# Mutating an antibody Fv against an HD domain-containing protein

Target, an HD domain-containing protein: MFTLNKAALEAFVAPDYVGKDIMHGWAHIQRLLRLARQLASDYSHDPEVLELGAYFHGNIYAREDEIRRFLTETKLPAEQIERVVQAAYESQTDARPESIEGKLLHDAHLLEGGKTFMITKSLVTGTARGQSLEATLAYIENHVLGKFQCCLPESQALYAEKEAYTRDFLSELKSQL

Starting Fv, with VH and VL each numbered sequentially: VH: DVQLQESGPGLVKPSQSLSLTCSVTGYSITYYHDWNWIRQFPGNKLEWMGYIKYDGKTLYNPSLKNRVSITRDTSKNQFFLKLNSVTAEDTARYYCTRGNGRFFYWGQGTLVTVSA VL: DIVMTQSQKFMSTSVGDRVSITCKASQNILPYLAWYQQKPGQSPKLLIYSISERFTGVPDRFTGSGSGTDFTLTINNMKSEDLADYFCQQYEDTPYTFGAGTKLELK

Predicted complex (target, then binder):
Amino acid sequence: MFTLNKAALEAFVAPDYVGKDIMHGWAHIQRLLRLARQLASDYSHDPEVLELGAYFHGNIYAREDEIRRFLTETKLPAEQIERVVQAAYESQTDARPESIEGKLLHDAHLLEGGKTFMITKSLVTGTARGQSLEATLAYIENHVLGKFQCCLPESQALYAEKEAYTRDFLSELKSQL
Amino acid sequence: DVQLQESGPGLVKPSQSLSLTCSVTGYSITYYHDWNWIRQFPGNKLEWMGYIKYDGKTLYNPSLKNRVSITRDTSKNQFFLKLNSVTAEDTARYYCTRGNGRFFYWGQGTLVTVSA
Amino acid sequence: DIVMTQSQKFMSTSVGDRVSITCKASQNILPYLAWYQQKPGQSPKLLIYSISERFTGVPDRFTGSGSGTDFTLTINNMKSEDLADYFCQQYEDTPYTFGAGTKLELK
């Protein structure tokens, strides 16, 4: 049950997100989950698995044993625990999800922030790290665009729009440099 | 926490079968992931041989399909490699791994020599 | 089968150097490219997956880059503990395949 103890859940995941920038911290989980719920409206799924998968997206590789212990202590059924762990693993952008919750979270991760976020995240992160504008633009072109694909048809269409918007932005900006 | 340990005979005669065991501790082989066998030949070349998934489904490298089988015993938390009709070209270090396409955790590997 | 080619079998380097190890795939494998490090007598260890994502515990002096079919593992500020064999691996399609490896040696 998601309502069992949200404060405990937040405290459990906090070490993995405290001190991170807006692109990778607590706000990131909230953006991921909000979008995953929007995508989920057309699909039969377990809302608890979806929410818990989102919370554990960023720490599943390092903390799986702790996550399993935490979930067991909350009395989550063993079958749901396995679905949560699966969803968290499948939410990674290089995964090939088989579960509906994994697909929803995977696609939400790629769609995060809508059309403008691929650009804004890259510019903010690049500047914070002392990168030149040219290096940041090259990164988007060579390492982000064309590298990923969503699982669900609606997500694929939205992601294509996001990439097209980013390509148009880069073309315009580069033509004025 | 996850540990994988290969075991089995280090010497096998040509035309016989190679049988190896991967013992897994700290993680159930029925939890999400693929459980793989990978071998490394003299000269360092690595070859993925196949996997058994957490749900028991298998997939094999087509080059080995007729000779290889991967099975498991979930009560012992072990999975197994059987390679039939071995030749000297099957001499390699055999690893078991956990990972879905990219291999996060590896056993220490066990050397198998095929020699008359 | 997707062929992974590491054209340099050996590379000589010095501590402190920037080292680049290249890998070429026979077809587009985006983003399904991983790099492994193997020290003598040890099992391979995953360094990087999804072209550029460092696995847990991997120092940030290791970076991955590439596009389509051409990939690079870069070691900035080379350290003596980085002397090893390095393998690229694709996981776009089965059978999963590895490059032949590049051995990093001191000058």

All structures and binding outcomes here come from computation, and none has been measured.

## The VH loops

The first mutant, VH R102H in CDR-H3, leaves predicted affinity about as it is. VH Arg102 hydrogen-bonds to target Tyr61 and forms a salt bridge with target Asp94. Histidine keeps only the hydrogen bond, so the bridge seems dispensable here. The parent sequence is unchanged.

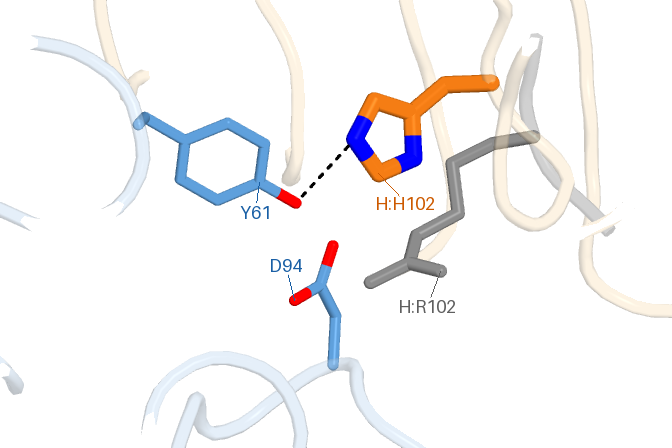
VH R102H beside target Tyr61 and Asp94, with the old side chain gray, the new one orange and target residues blue. The close-ups each come from a single predicted structure, whose polar contacts are dashed; a bond that most other predictions lack is treated as absent in the text.

The binder is next altered by VH Y31R with VL S50H and Y91E, and its modelled grip loosens greatly. In CDR-H1, arginine still lies against target Arg68 and Glu82, but brings like charge close to the former. VL His50 adds contact with target Phe148, while VL Glu91 lacks the tyrosine's hydrogen bond to target Asp94. Either charge repulsion or the lost bond could contribute.

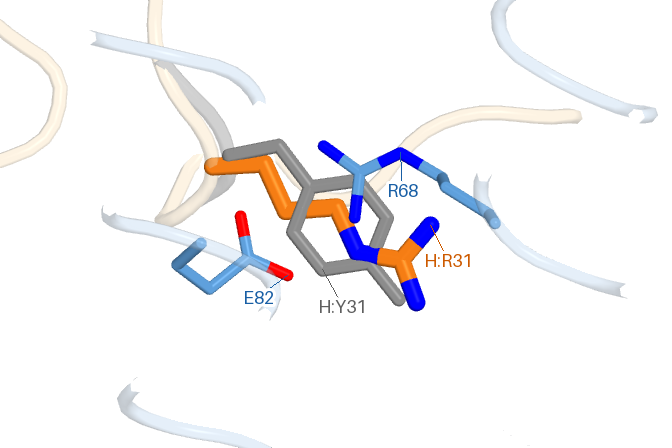
VH Y31R with target Arg68 and Glu82.

From what the model says, VH H33Y in CDR-H1 likely diminishes binding severely. The histidine rests against target Tyr89, and with tyrosine there the complex cannot be placed reliably. The larger ring may not fit, though there are no trustworthy contacts to confirm that.

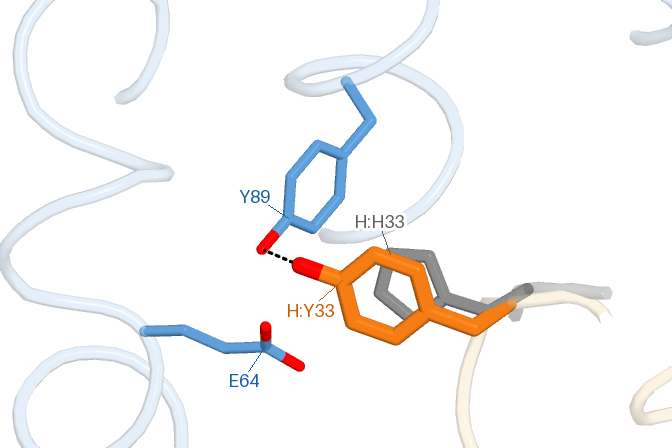
VH H33Y with target Glu64 and Tyr89.

## The surface around target Asp94

VL P31I with S50T improves predicted affinity. In CDR-L1, proline touches target Lys147 and Phe148, and isoleucine extends that contact to Thr93 and Asp94. In CDR-L2, threonine adds a hydrogen bond to target Asp94, which serine only touches. Together these apparently outweigh the loss of VL Leu30's contact with target Lys147 and VL Glu92's salt bridge with target Arg96. Both mutations enter the parent sequence.

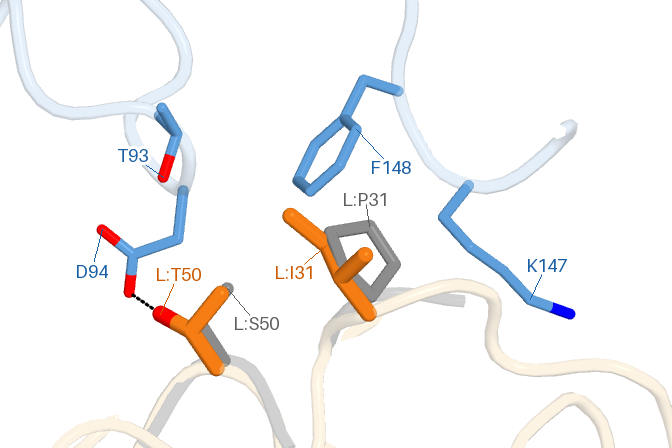
VL P31I and S50T with target Thr93, Asp94, Lys147 and Phe148.

With VL L30Q, Y49H and T50Q, the computed grip becomes far looser. VL position 30 is peripheral with either side chain. At framework position 49, contact shifts from target Asp94 to Tyr61, and VL Gln50 hydrogen-bonds to both target Thr93 and Asp94. VL Tyr32 loses a hydrogen bond to target Arg96, but the contacts hardly explain so large a drop.

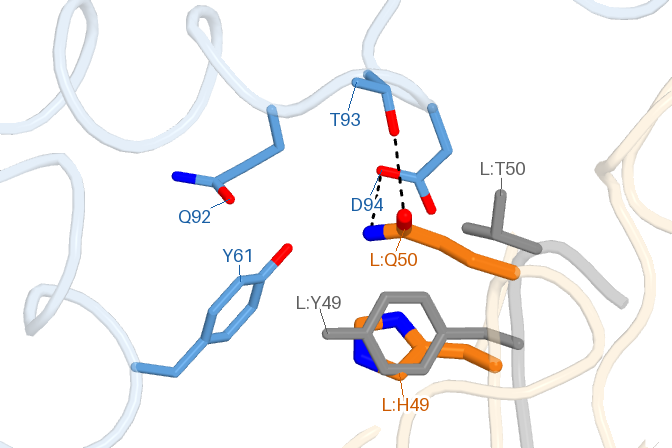
VL T50Q and Y49H with target Tyr61, Gln92, Thr93 and Asp94.

The model suggests that VH R102Y diminishes binding. Tyrosine keeps the hydrogen bond to target Tyr61 and gives up the salt bridge to Asp94. Histidine does the same at no evident cost, so I suspect the bulkier ring unsettles its neighbors: VL Tyr91 stops packing against target Asp94, and VL Tyr32 loses its bond to target Arg96.

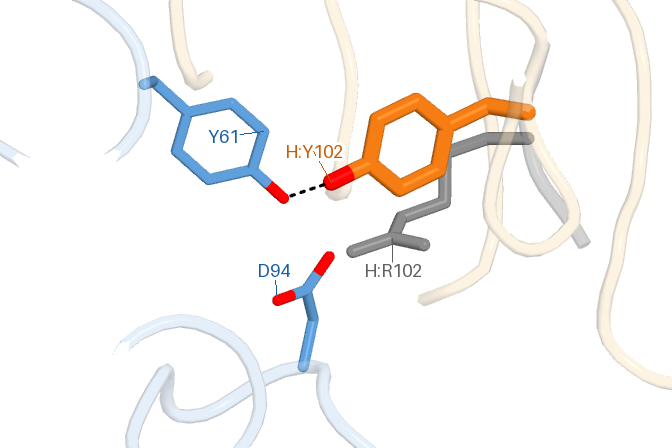
VH R102Y with target Tyr61 and Asp94.

VL Y91P in CDR-L3 weakens predicted affinity. The tyrosine lies against target Asp94 and hydrogen-bonds to it, whereas proline makes no lasting contact. The bond from VH Arg102 to target Tyr61 also goes. This position appears to need both reach and a hydrogen-bond donor.

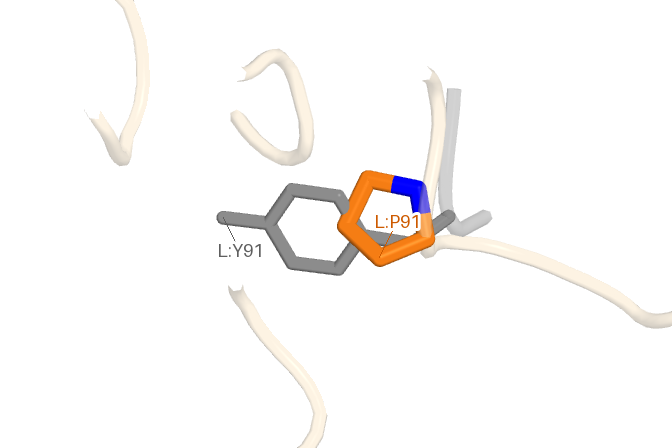
VL Y91P, with the old binder laid onto the new pose and no target residue near enough to draw.

Combining VH R102E with VL I51R loosens the modelled grip drastically, leaving no reliable pose. Glutamate puts a negative charge where arginine pairs with target Asp94, which is plausibly repulsive. VL Ile51 in CDR-L2 has no persistent target contact, but an arginine there could do its own harm.

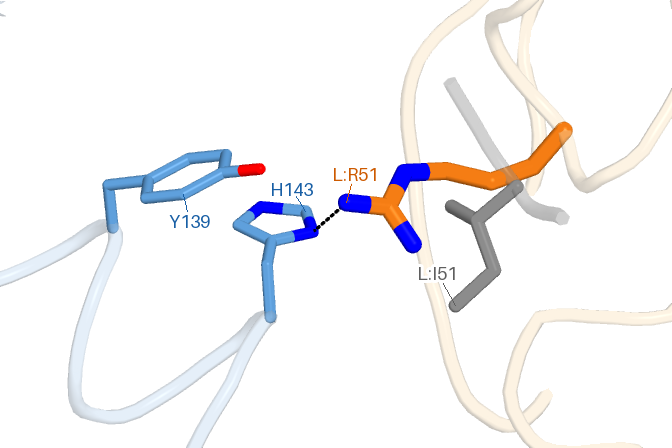
VL I51R with target Tyr139 and His143.

According to the model, VH F104V with VL I31D and T50K likely cuts binding sharply. Again the pose is uncertain. Valine removes a CDR-H3 ring that rests on target Tyr61, aspartate puts an acid beside target Asp94 and Phe148, and lysine replaces a compact hydrogen-bond partner of that same Asp94. Their effects cannot be separated.

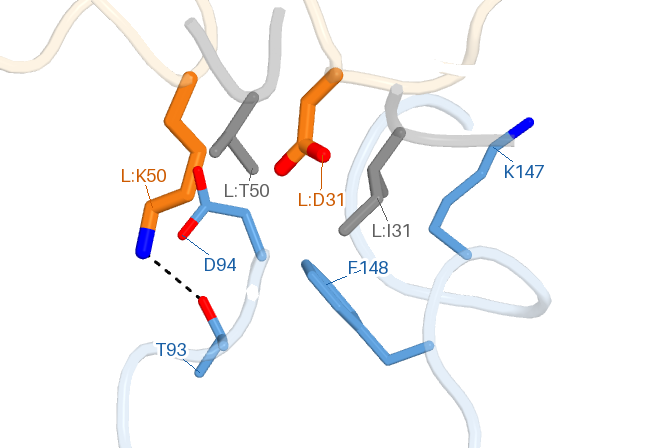
VL I31D and T50K with target Thr93, Asp94, Lys147 and Phe148.

## The target helices

VH F104L with VL S52T leaves predicted affinity essentially unchanged, and the parent sequence stays. Leucine packs against target Tyr61 as phenylalanine does, suggesting that a sizeable aliphatic group can serve. In CDR-L2, threonine reaches target His143, where serine has no regular contact.

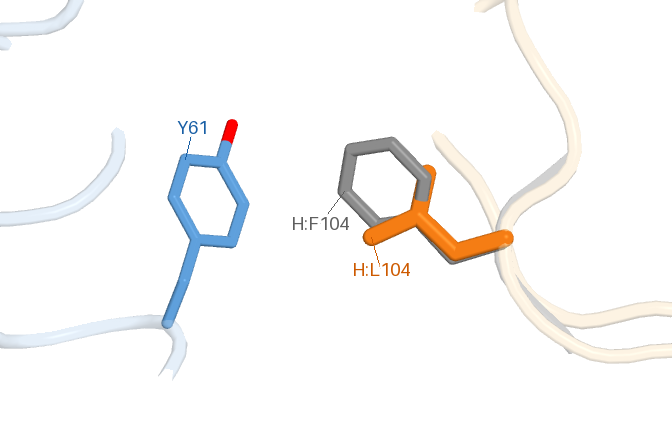
VH F104L with target Tyr61.

Under VH Y27R and Y54Q, the computed grip slackens markedly. In CDR-H1, arginine trades the tyrosine's hydrogen bond to target Glu64 for salt bridges with Glu64 and Asp65, but also approaches the target's positive Arg68. In CDR-H2, glutamine loses a hydrogen bond to target Glu98 and only grazes Gln86. New salt bridges evidently do not guarantee a gain.

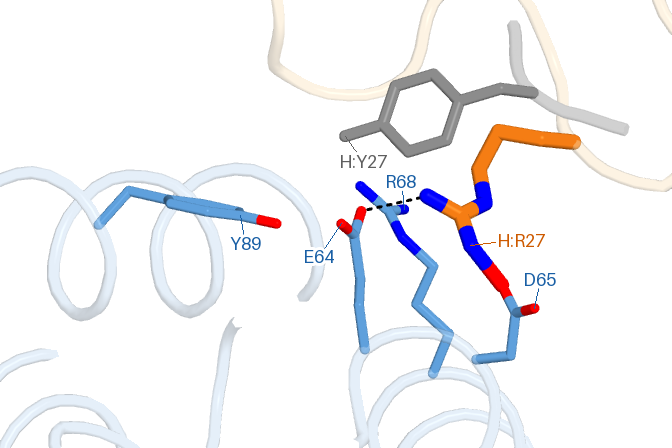
VH Y27R with target Glu64, Asp65, Arg68 and Tyr89.

By the model's account, VH H33L likely enhances binding. Leucine rests on target Tyr89, as histidine does, while the surroundings shift. VH Arg98 gains a salt bridge with target Glu64, VH Tyr32 a backbone hydrogen bond to target Glu82, and VH Tyr27 contact with target Asp65. Losses include the VH Lys53 bridge to target Glu98 and the VH Tyr27 bond to target Glu64. Given the tyrosine result, a modest nonpolar side chain probably fits best. The mutation joins the parent sequence.

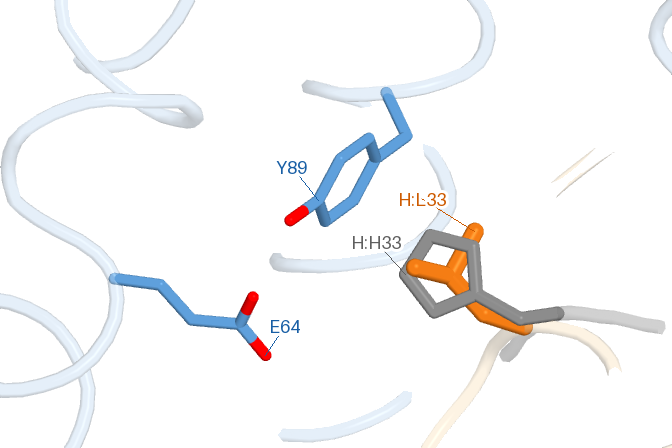
VH H33L with target Glu64 and Tyr89.

VH Y31S with R102K leaves predicted affinity about level, and neither is adopted at this point. Serine only brushes target Arg68 and Glu82, where tyrosine packs, and VH Tyr27 picks up contact with that arginine. Lysine preserves both the hydrogen bond to target Tyr61 and the salt bridge to Asp94.

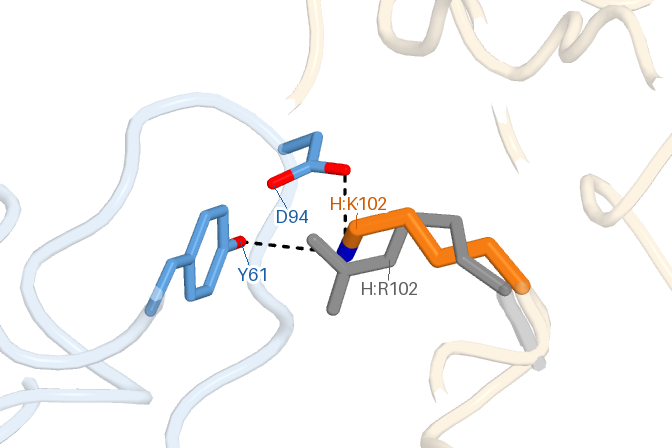
VH R102K with target Tyr61 and Asp94.

The binder then takes VH Y105N and VL F55L, and its modelled grip is much loosened. VL Phe55 in CDR-L2 packs against target Tyr61, and VH Tyr105 in CDR-H3 skims it. Neither replacement keeps a stable target contact, and VH Tyr32 loses its backbone bond to target Glu82. The two rings may help enclose the target tyrosine or support the loops around it.

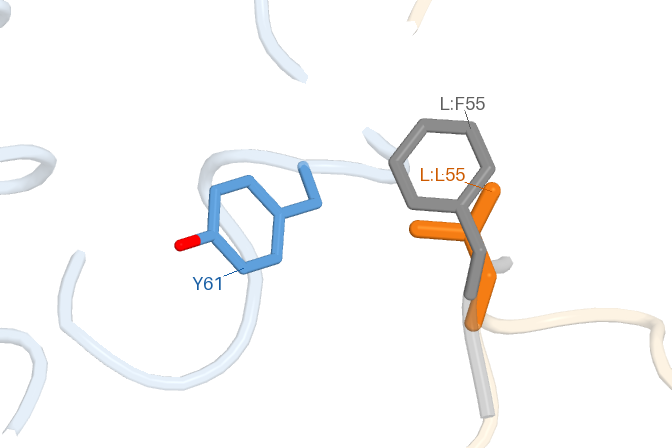
VL F55L with target Tyr61.

## CDR-L1, CDR-L3 and CDR-H1

The model indicates that VL I31Y with Y91T likely diminishes binding. VL Tyr31 gives up contact with target Thr93, but reaches Lys147 and hydrogen-bonds to the backbone of Gln149. VL Thr91 loses both the packing and the hydrogen bond to target Asp94. That echoes the proline mutant and makes position 91 the likelier cause.

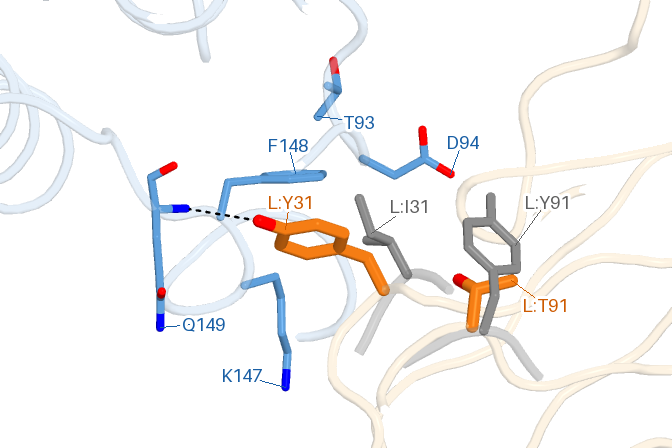
VL I31Y and Y91T with target Thr93, Asp94, Lys147, Phe148 and Gln149.

VH Y31S and R102K, now with VL Y32R, improve predicted affinity. The VH pair behaves much as before and is neutral by itself, which points to the CDR-L1 arginine. Like the tyrosine, it lies against target Asp94 and Arg96, but it also hydrogen-bonds to the backbone of Asp94 and Ala95. Those bonds apparently outweigh the like charge of target Arg96. All three mutations pass into the parent sequence.

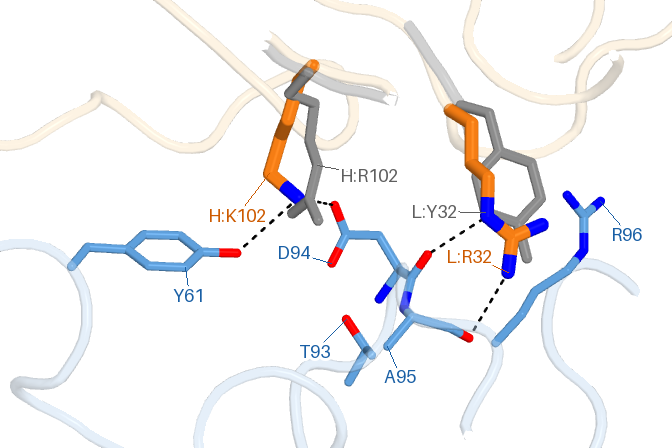
VL Y32R and VH R102K with target Tyr61, Thr93, Asp94, Ala95 and Arg96.

With VH Y27N and Y32N plus VL R32F, the computed grip loosens greatly. VH Asn27 hydrogen-bonds to target Glu64 but lacks the ring's packing across Glu64, Asp65 and Arg68. VH Asn32 loses the packing on target Gln86 and Tyr89 and the bonds to Glu82 and Glu90. VL Phe32 keeps its packing but cannot make the arginine's hydrogen bonds. Any of these losses could matter.

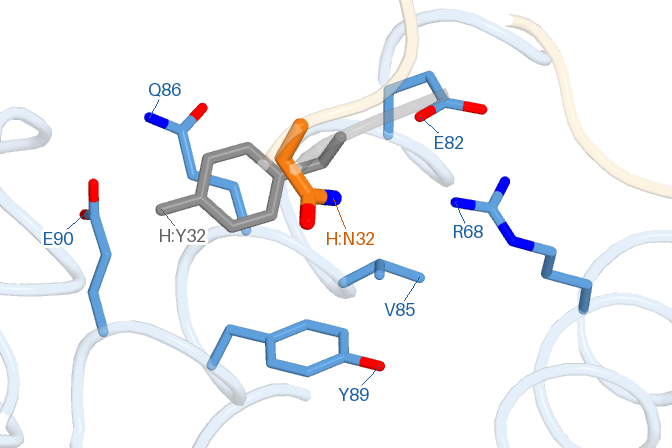
VH Y32N with target Arg68, Glu82, Val85, Gln86, Tyr89 and Glu90.

## The whole interface

The best design carries VH Y31S, H33L and R102K with VL P31I, Y32R and S50T. It has a confidently modelled interface and is predicted to bind far better than the starting Fv.

Its sequence: VH: DVQLQESGPGLVKPSQSLSLTCSVTGYSITSYLDWNWIRQFPGNKLEWMGYIKYDGKTLYNPSLKNRVSITRDTSKNQFFLKLNSVTAEDTARYYCTRGNGKFFYWGQGTLVTVSA VL: DIVMTQSQKFMSTSVGDRVSITCKASQNILIRLAWYQQKPGQSPKLLIYTISERFTGVPDRFTGSGSGTDFTLTINNMKSEDLADYFCQQYEDTPYTFGAGTKLELK

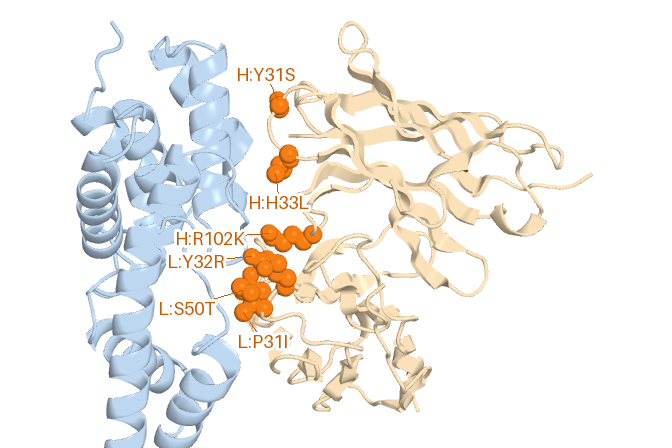
The final complex, with the target pale blue, the binder pale orange and side chains that differ from the start as orange spheres.

The predictions favor surrounding target Asp94 with hydrogen-bond donors: VL Thr50 and Tyr91 against the residue, and VL Arg32 along the loop's backbone. VL Ile31 adds nonpolar contact there and with target Phe148. VH position 102 bridges target Tyr61 and Asp94 with lysine or arginine, and tolerates histidine.

On the helices, the predictions favor hydrophobic cover for target Tyr61 from VL Phe55 and from phenylalanine or leucine at VH 104, with leucine at VH 33 against target Tyr89. Tyrosines at VH 27 and 32 are worth keeping, while VH 31 can be small.

They argue against tyrosine at VH 33 or 102 and proline at VL 91. Acids near target Asp94, arginines near target Arg68 and smaller replacements for the rings at VH 27, VH 32, VL 55 and VL 91 also look unwise, though that evidence comes mostly from combined mutations.